The target is a TIGR02646 family protein from Enterococcus: MIKLDRIDPPEKLTSIEIEKLTEEFKKTNKSVWGKEYIKEQLLRMSNNKCAYCEAPLDISGSYMEVEHFFPKSKYPDKVVEWENLLPSCKRCNVKKGNHDPNIEGIINPAYHNPKEHLYLKRYNIIGSDELGSSTVSILGLNDMDTLVLNRFKISEELISKLDSIWDDIQICKVTEVKPSRIKKIRNTMESLLKLIQKNKNYSGTLSAILLNEENYRYIKNYFIENNLWDEEFVALEKSAESICLNIK

The starting design is a 72-residue minibinder: MDSRYEPLQDLLKQLLEYAKEKKSSSDSDDEGDVEKKVKEFIKFLLNPYEKRFPDNYEAFRKDLKEVRELIR

Folding the sequences together gives this model.
């Protein structure tokens, strides 16, 4: 879970349209939030990810649900209030159900900064306070078969790439340094840092894992010593650090 | 010893508890799903990543063997 920047509401979601759709929902109990223009704007806000677990949301693969942070059953006036809407995967939407955040608070990633309330321990997301702990429990953020195993599998792919960079650097220490090998090392490291940015799936956990690997520190030190750690790497690291969970 | 091995041991313990919990289920479809997921995970750990933990290889093999016995 990473902080989302709430973008402007869809142009079609005017005060008049909100009032109309809210009244329709109250009279008919029908879905009024399934509008393509709402879904598209929510997906743009999250970079096509679930607001809670950061799983990919696409038209063909994962169902995107319009998540009501304050449940429509208890807060019908908020049924199409833009600030109440989040993009969610089906798993997180079902787990949250009609949970009332006014009774027991959970993180709203469009308002709270998740890294202030959550940390990573191994492949599990842990609450650092009551808000974080309730969020993990209510959303089931440590479901073994859907979340924890997926965090492990994807992190192993990143670590494997990281370790290959370190292996190539070790070769540079014991053989003739070839410009093509340095270029490969640089390009692979750049690609790796791009994979942990906020627009990437599971970025809050993957950035935390990668940035805290020993080989990451060793590779960075090699890059600094050899004048390879330029402005682009500084920016990529800084942007990843802004969203990464703390490790404990 | 290796900073990566301890997180993996904790994951194996969680997998053991998950396998035990799901094995007590009477749902045959659920049981088949658990077995498939655990086998895929063991394959993911054993075949390509064995060499990543050379100092802990024997302990790691023992823990994985225990998980495999639970899903049989």
């Amino acid at each position: 879970m990473i902080k989302l920047d709430r973008i402007d509401p869809p142009e079609k979601l005017t005060s008049i349209e909100i009032e109309k759709l809210t009244e329709e929902f109250k009279k008919t109990n029908k879905s009024v939030w399934g509008k393509e223009y709402i879904k598209e704007q929510l997906l743009r806000m999250s970079n096509n990810k679930c607001a809670y677990c950061e799983a990919p949301l696409d038209i063909s693969g994962s169902y995107m649900e319009v998540e009501h942070f304050f449940p429509k059953s208890k807060y019908p006036d908020k049924v199409v209030e833009w600030e109440n809407l989040l993009p969610s995967c089906k798993r997180c939407n079902v787990k949250k159900g009609n949970h009332d955040p006014n009774i027991e608070g959970i993180i709203n990633p469009a308002y709270h900064n998740p890294k202030e309330h959550l940390y990573l321990k191994r492949y599990n997301i842990i609450g650092s306070d009551e808000l974080g702990s309730s969020t993990v429990s209510i959303l089931g953020l440590n479901d073994m078969d859907t979340l924890v195993l997926n965090r492990f599998k994807i992190s192993e792919e990143l670590i494997s790439k990281l370790d290959s960079i370190w292996d190539d650097i070790q070769i540079c220490k014991v053989t003739e340094v070839k410009p093509s090998r340095i270029k490969k090392i640089r390009n692979t490291m750049e690609s790796l840092l791009k994979l942990i940015q906020k627009n990437k799936n599971y970025s809050g956990t993957l950035s935390a894992i990668l940035l805290n690997e020993e080989n990451y520190r060793y590779i960075k030190n090699y890059f600094i010593e050899n004048n390879l750690w330029d402005e682009e790497f500084v920016a990529l690291e800084k942007s990843a650090e802004s969203i990464c969970l703390n490790i404990k | 010893m290796d900073s990566r091995y301890e997180p993996l041991q904790d994951l194996l313990k969680q997998l053991l508890e998950y396998a035990k919990e799901k094995k007590s289920s009477s749902d045959s479809d659920d049981e088949g799903d658990v077995e498939k997921k655990v086998k895929e995970f063991i394959k993911f750990l054993l075949n390509p990543y064995e060499k990543r933990f050379p100092d802990n290889y024997e302990a790691f093999r023992k823990d994985l063997k225990e998980v495999r016995e639970l899903i049989r």

The binder's first two helices lie across target Met144, Leu149 and Phe152, a greasy patch ringed by charged residues: Arg122, Asp145, Lys153, Glu156, Asp163 and Glu213. Every structure and outcome here is computed, with effects judged by comparing predicted interfaces rather than by experiment. Each variant is compared with the template, the best design so far, and all mutations are in the binder.

What does E6Q+L15I+F41L do to the starting design? It brings a predicted loss. Glu6 pairs with target Arg122, Leu15 touches Met144, and Phe41 covers Leu149 and Phe152. The variant cannot be placed reliably, so its contacts are unknown, but the lost charge and reshaped hydrophobic side chains are all suspects.

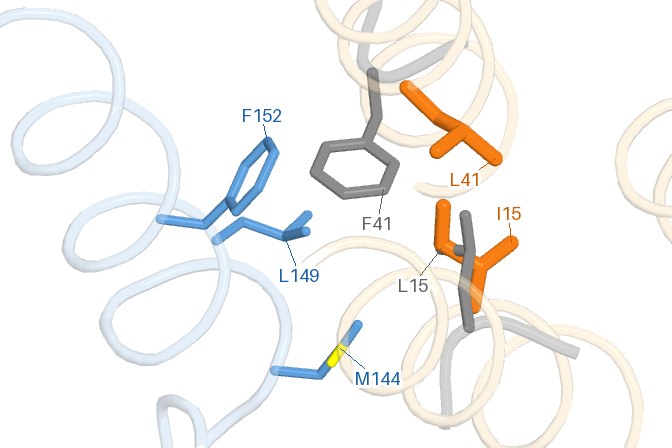
F41L and L15I, laid onto the earlier pose near target Met144, Leu149 and Phe152, with old side chains gray, new ones orange and target residues blue. Here and below, any dashes link polar atoms that lie close in one sampled model; some don't hold up in repeat predictions, and the text doesn't count them.

How does E6N+L8P fare? This is also a predicted loss, with an uncertain pose. Asparagine cannot keep the salt bridge to Arg122, and proline may distort helix 1 where Leu8 meets target Phe152.

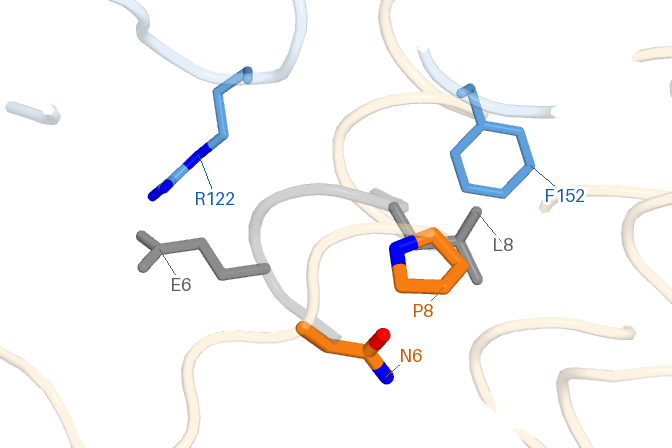
L8P and E6N with target Arg122 and Phe152.

What about R4Q+D10E+L15V+Y49A? A loss is predicted, and no pose is convincing. Arg4 gives up the charge that pairs with target Asp163 and Glu213, Asp10 lengthens beside Arg122, and Leu15 shrinks beside Met144. Tyr49 has no consistent target contact to lose.

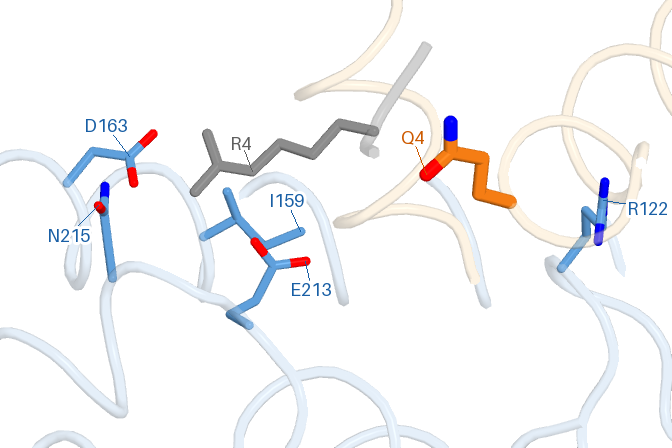
R4Q laid onto the earlier pose, near target Ile159, Asp163 and Glu213.

Does S3G+R4Q+L15F+F44Y help? It gives a predicted loss, its placement unresolved. Ser3 only grazes the target, so the other mutations seem likelier causes: Arg4 loses its charge, Leu15 grows, and Phe44 gains a hydroxyl where it lies against target Phe152, Lys153 and Glu156.

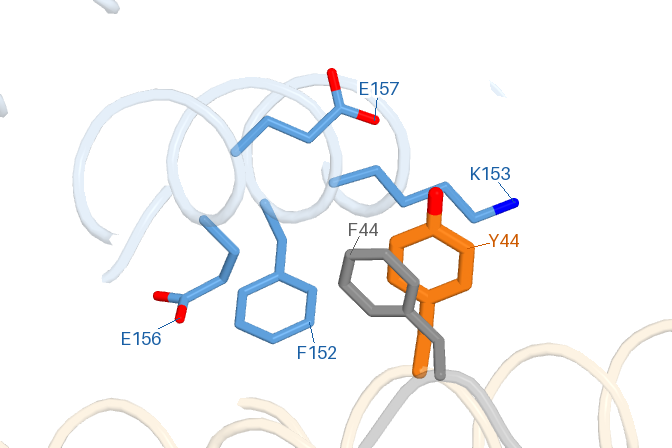
F44Y with target Phe152, Lys153 and Glu156.

What happens with L11F+F44W? The prediction is a loss, without a dependable pose. Leu11 sits among target Tyr123, Met144 and Phe152, and Phe44 also borders Phe152, so enlarging both may crowd the interface. The starting design remains the template.

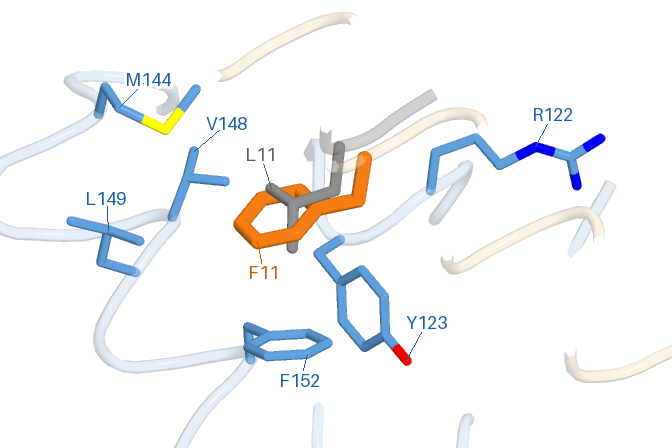
L11F among target Tyr123, Met144 and Phe152.

And K37R+F44L? The result is a large predicted gain, and this becomes the template. Arg37 keeps lysine's salt bridge to target Asp145, while Leu44 stays against Phe152 and Lys153 but leaves Glu156. Binder Glu40 now pairs with Lys153, and Phe41 extends to Met144 and Val148, though Leu11 leaves Met144. The smaller leucine may let helix 2 settle more snugly, but either mutation could be responsible.

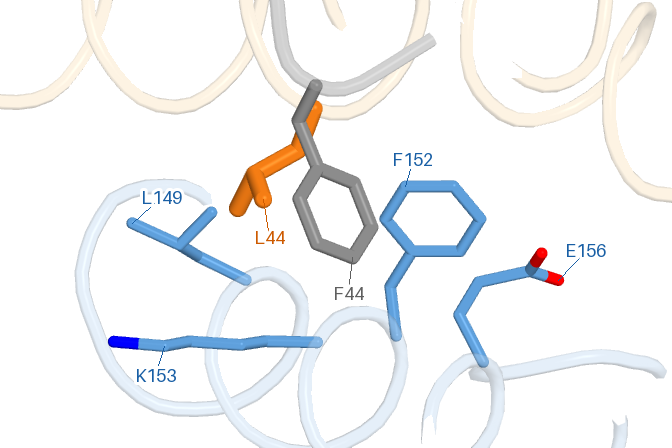
F44L with target Leu149, Phe152, Lys153 and Glu156.

What does R4A+Q14L+E40G do to this template? A large predicted loss follows, and the pose becomes uncertain. The new side chains cannot form Arg4's salt bridges, Gln14's hydrogen bond to target Asn124 or Glu40's pairing with Lys153. Glycine may also loosen helix 2.

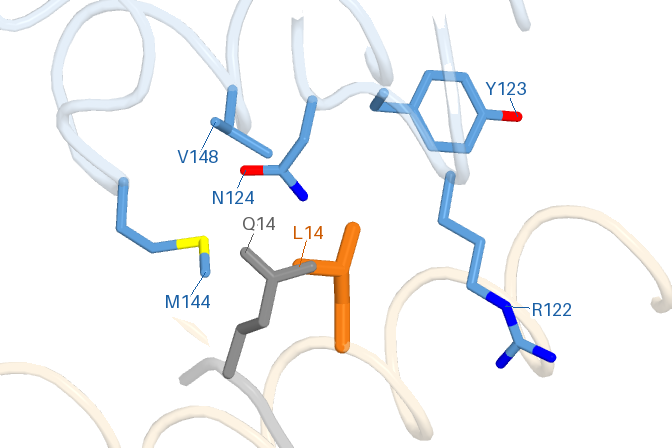
Q14L near target Tyr123, Asn124 and Met144.

How about P7T+E50K+D63K? These yield a predicted gain and are carried forward. Pro7 touches target Arg122, whereas Thr7 reaches Tyr123 as well. That added contact is a plausible cause, although positions 50 and 63, which make no lasting target contact, could contribute through overall charge.

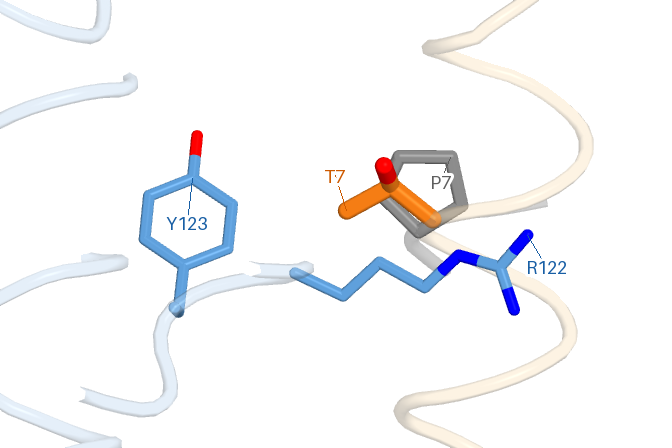
P7T with target Arg122 and Tyr123.

Does Q14N+R37K+R52K change much? It produces a large predicted loss, with no trustworthy placement. Asparagine may be too short to reach target Asn124. Arg37 by now hydrogen-bonds to the backbone of Asp145 as well as pairing with its side chain, and Arg52 pairs with Glu156. Lysine keeps the charge but offers fewer hydrogen-bond donors.

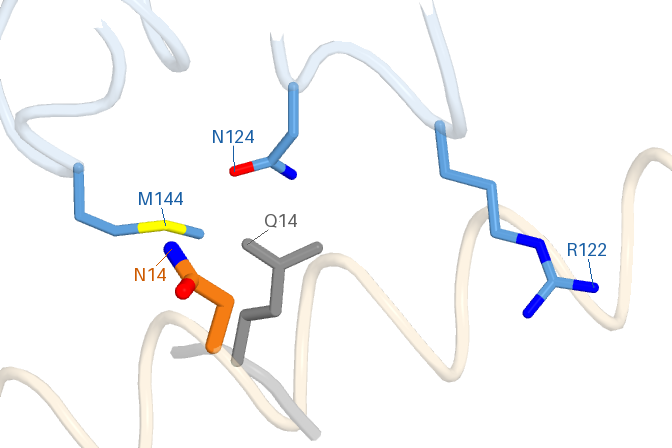
Q14N laid onto the earlier pose, near target Arg122, Asn124 and Met144.

Where does R4L+Y18F+R52L lead? The prediction is essentially unchanged, and the template stays. Both leucines forfeit the arginines' salt bridges, and binder Pro48 leaves target Glu156. Phe18 loses tyrosine's hydrogen bond to Asp145 but still rests against it and Met144. These polar links appear dispensable, unless opposing effects cancel.

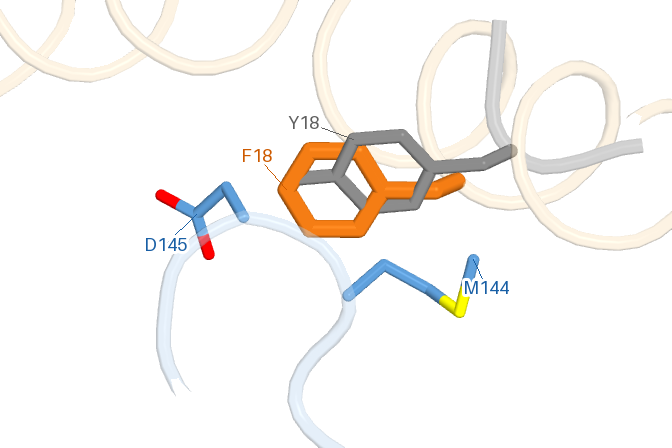
Y18F with target Met144 and Asp145.

What comes of L11D+Q14E+L44I? The predicted loss is large and the pose unsettled. Aspartate puts a charge where Leu11 meets target Tyr123 and Phe152, which is probably costly. Glu14 lacks glutamine's hydrogen-bond donor beside Asn124, and Ile44 changes the branching next to Phe152.

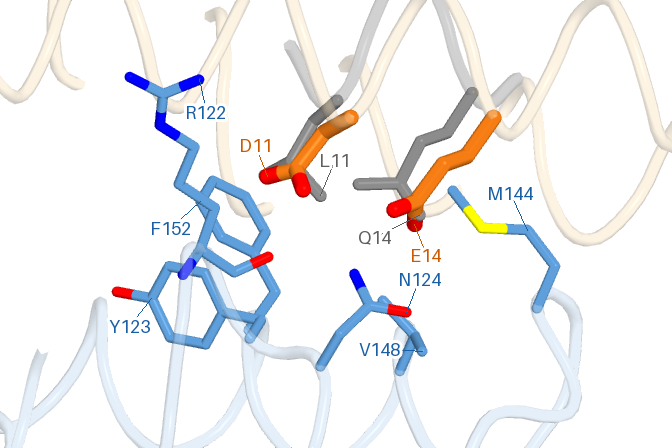
L11D and Q14E laid onto the earlier pose, near target Tyr123, Asn124, Met144 and Phe152.

How does helix 2 respond to F41L+L44V+L45D+P48A? It shows a large predicted loss, and the binder cannot be positioned with confidence. Phe41, Leu44 and Leu45 all touch target Phe152, so shrinking the first two and charging the third likely spoils its hydrophobic cover. Pro48, against Glu156, changes as well.

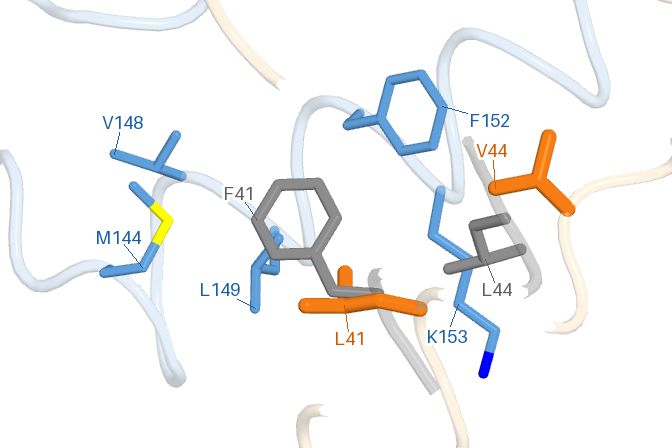
F41L and L44V with target Met144, Val148, Leu149, Phe152 and Lys153.

What is the effect of E6D+F41I+R52K? It is a large predicted loss. Phe41 spans target Met144, Val148, Leu149 and Phe152, but Ile41 keeps only Leu149, and binder Leu15 also leaves Met144. Lys52 pairs with Asp163 instead of Glu156, while Arg4 loses Asp163. Position 6 just brushes Arg122 either way, making the missing ring the likeliest cause.

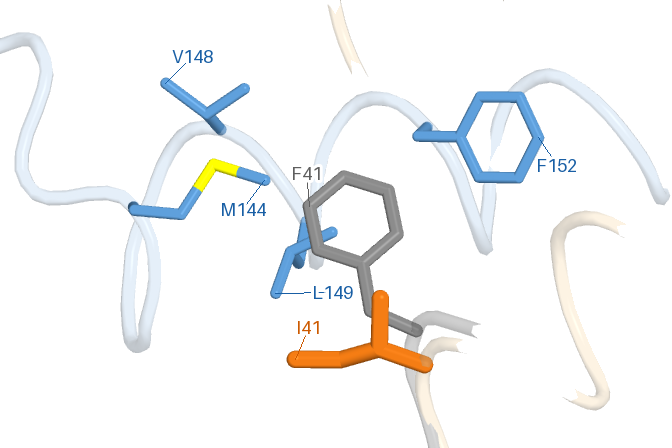
F41I with target Met144, Val148, Leu149 and Phe152.

And L8I+Y18W+R37K? Here too a large loss is predicted. Ile8 still meets target Phe152, and Trp18 lies against Met144 and Asp145, without tyrosine's hydrogen bond. Lys37 keeps the salt bridge but loses Leu149 and the backbone bond to Asp145. Binder Leu15 and Phe41 both leave Met144, Phe41 picks up Asp145, and Glu40 releases Lys153. The bulkier ring or the lysine may shift the helices.

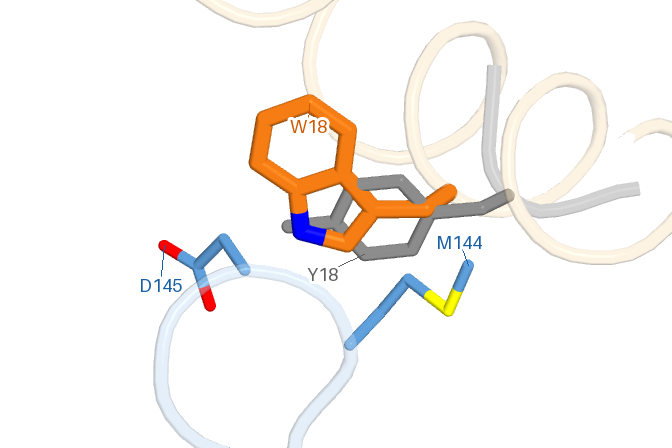
Y18W with target Met144 and Asp145.

What does R4Y+Q14Y+F41N bring? The outcome is a large predicted loss, with a doubtful pose. Small, polar asparagine is probably a poor substitute for Phe41 on the greasy patch. The tyrosines remove Arg4's charge and add bulk where Gln14 meets target Asn124.

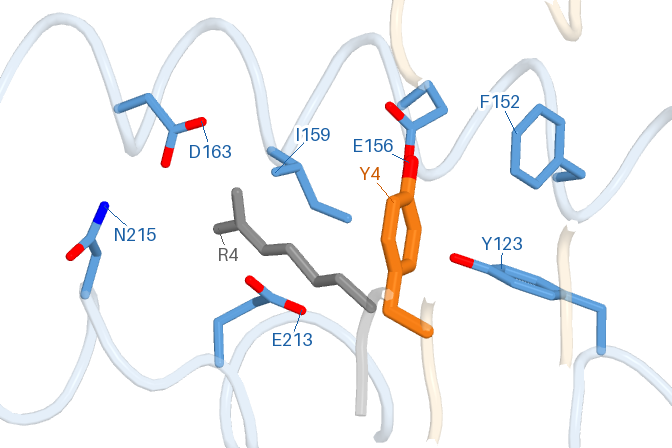
R4Y near target Ile159, Asp163 and Glu213.

How does E6D+Y18F+R52Y+A59D turn out? It makes a predicted gain and becomes the template. Tyr52 trades the salt bridge with target Glu156 for a hydrogen bond to Asp163, which binder Arg4 releases. Phe18 keeps its ring against Met144 and Asp145, Asp6 only skims Arg122, and Asp59 stays clear of the target. Tyr52 may be the useful change, but no variant isolates it.

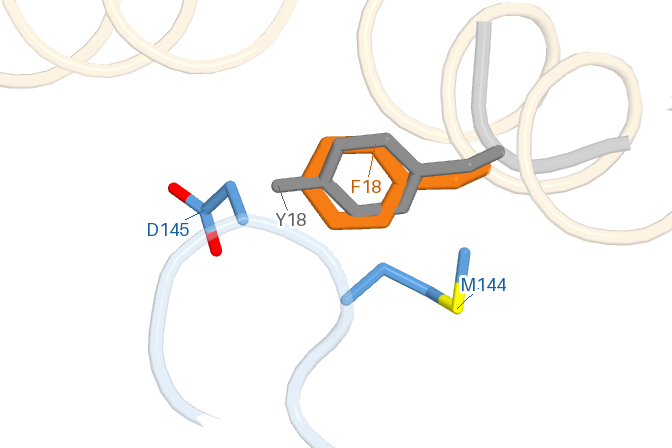
Y18F beside target Met144 and Asp145.

What follows from D2S+T7A+L70I? A predicted loss results. Ser2 drops aspartate's salt bridge to target Arg122, and Ala7 keeps Arg122 but no longer reaches Tyr123. Position 70 lies outside the interface. Binder Arg4, Leu15 and Arg37 also lose Glu213, Met144 and Thr146 respectively, suggesting that a weaker hold at the N-terminus is felt farther along.

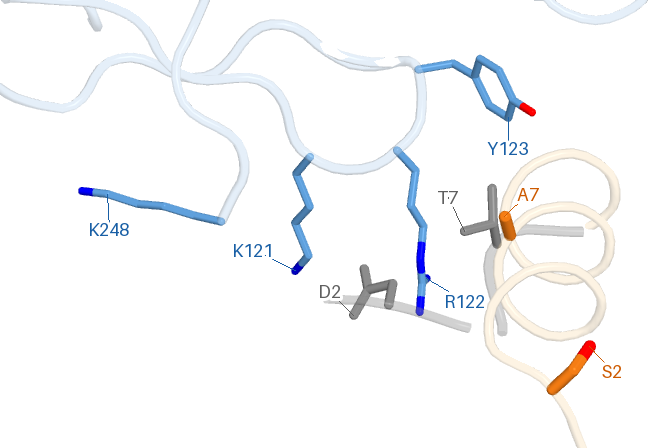
T7A and D2S with target Lys121, Arg122, Tyr123 and Lys248.

The best design therefore carries E6D+P7T+Y18F+K37R+F44L+E50K+R52Y+A59D+D63K, a large predicted gain over the start with a confidently modelled interface: MDSRYDTLQDLLKQLLEFAKEKKSSSDSDDEGDVEKRVKEFIKLLLNPYKKYFPDNYEDFRKKLKEVRELIR

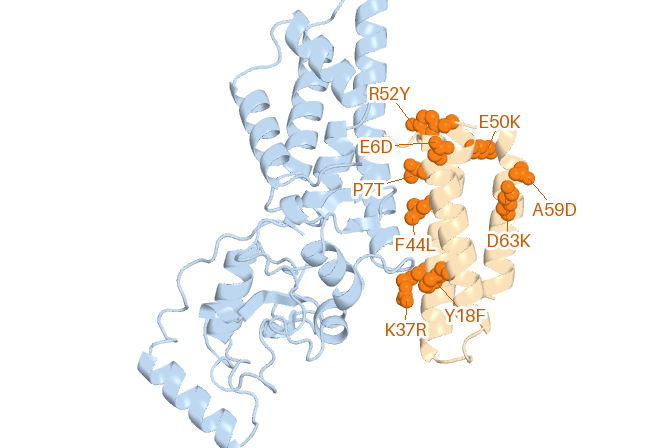
The final complex, with the target pale blue, the binder pale orange and side chains that differ from the start as orange spheres.

Because the mutations came in groups, the lessons for single positions are inferences. The predictions favor a hydrophobic centre: binder Phe41 spanning target Met144, Val148, Leu149 and Phe152, leucines at 8, 11, 44 and 45 around Phe152, and Leu15 with Phe18 against Met144. At the rim they favor binder Arg37 on target Asp145, Gln14 on Asn124, Glu40 on Lys153, Thr7 against Tyr123, and acidic residues at 2 and 10 facing Arg122. Tyrosine at 52 suits target Asp163, while the arginines at 4 and 52 and the hydroxyl at 18 look optional.

The changes to avoid are those seen only in predicted losses: replacing Phe41, Gln14 or Leu15, returning Arg37 to lysine, putting charge at 11 or 45, and using tryptophan at 18 or 44. Even exchanging a central leucine for isoleucine or valine accompanies predicted losses, so this target appears to reward shape as well as hydrophobicity.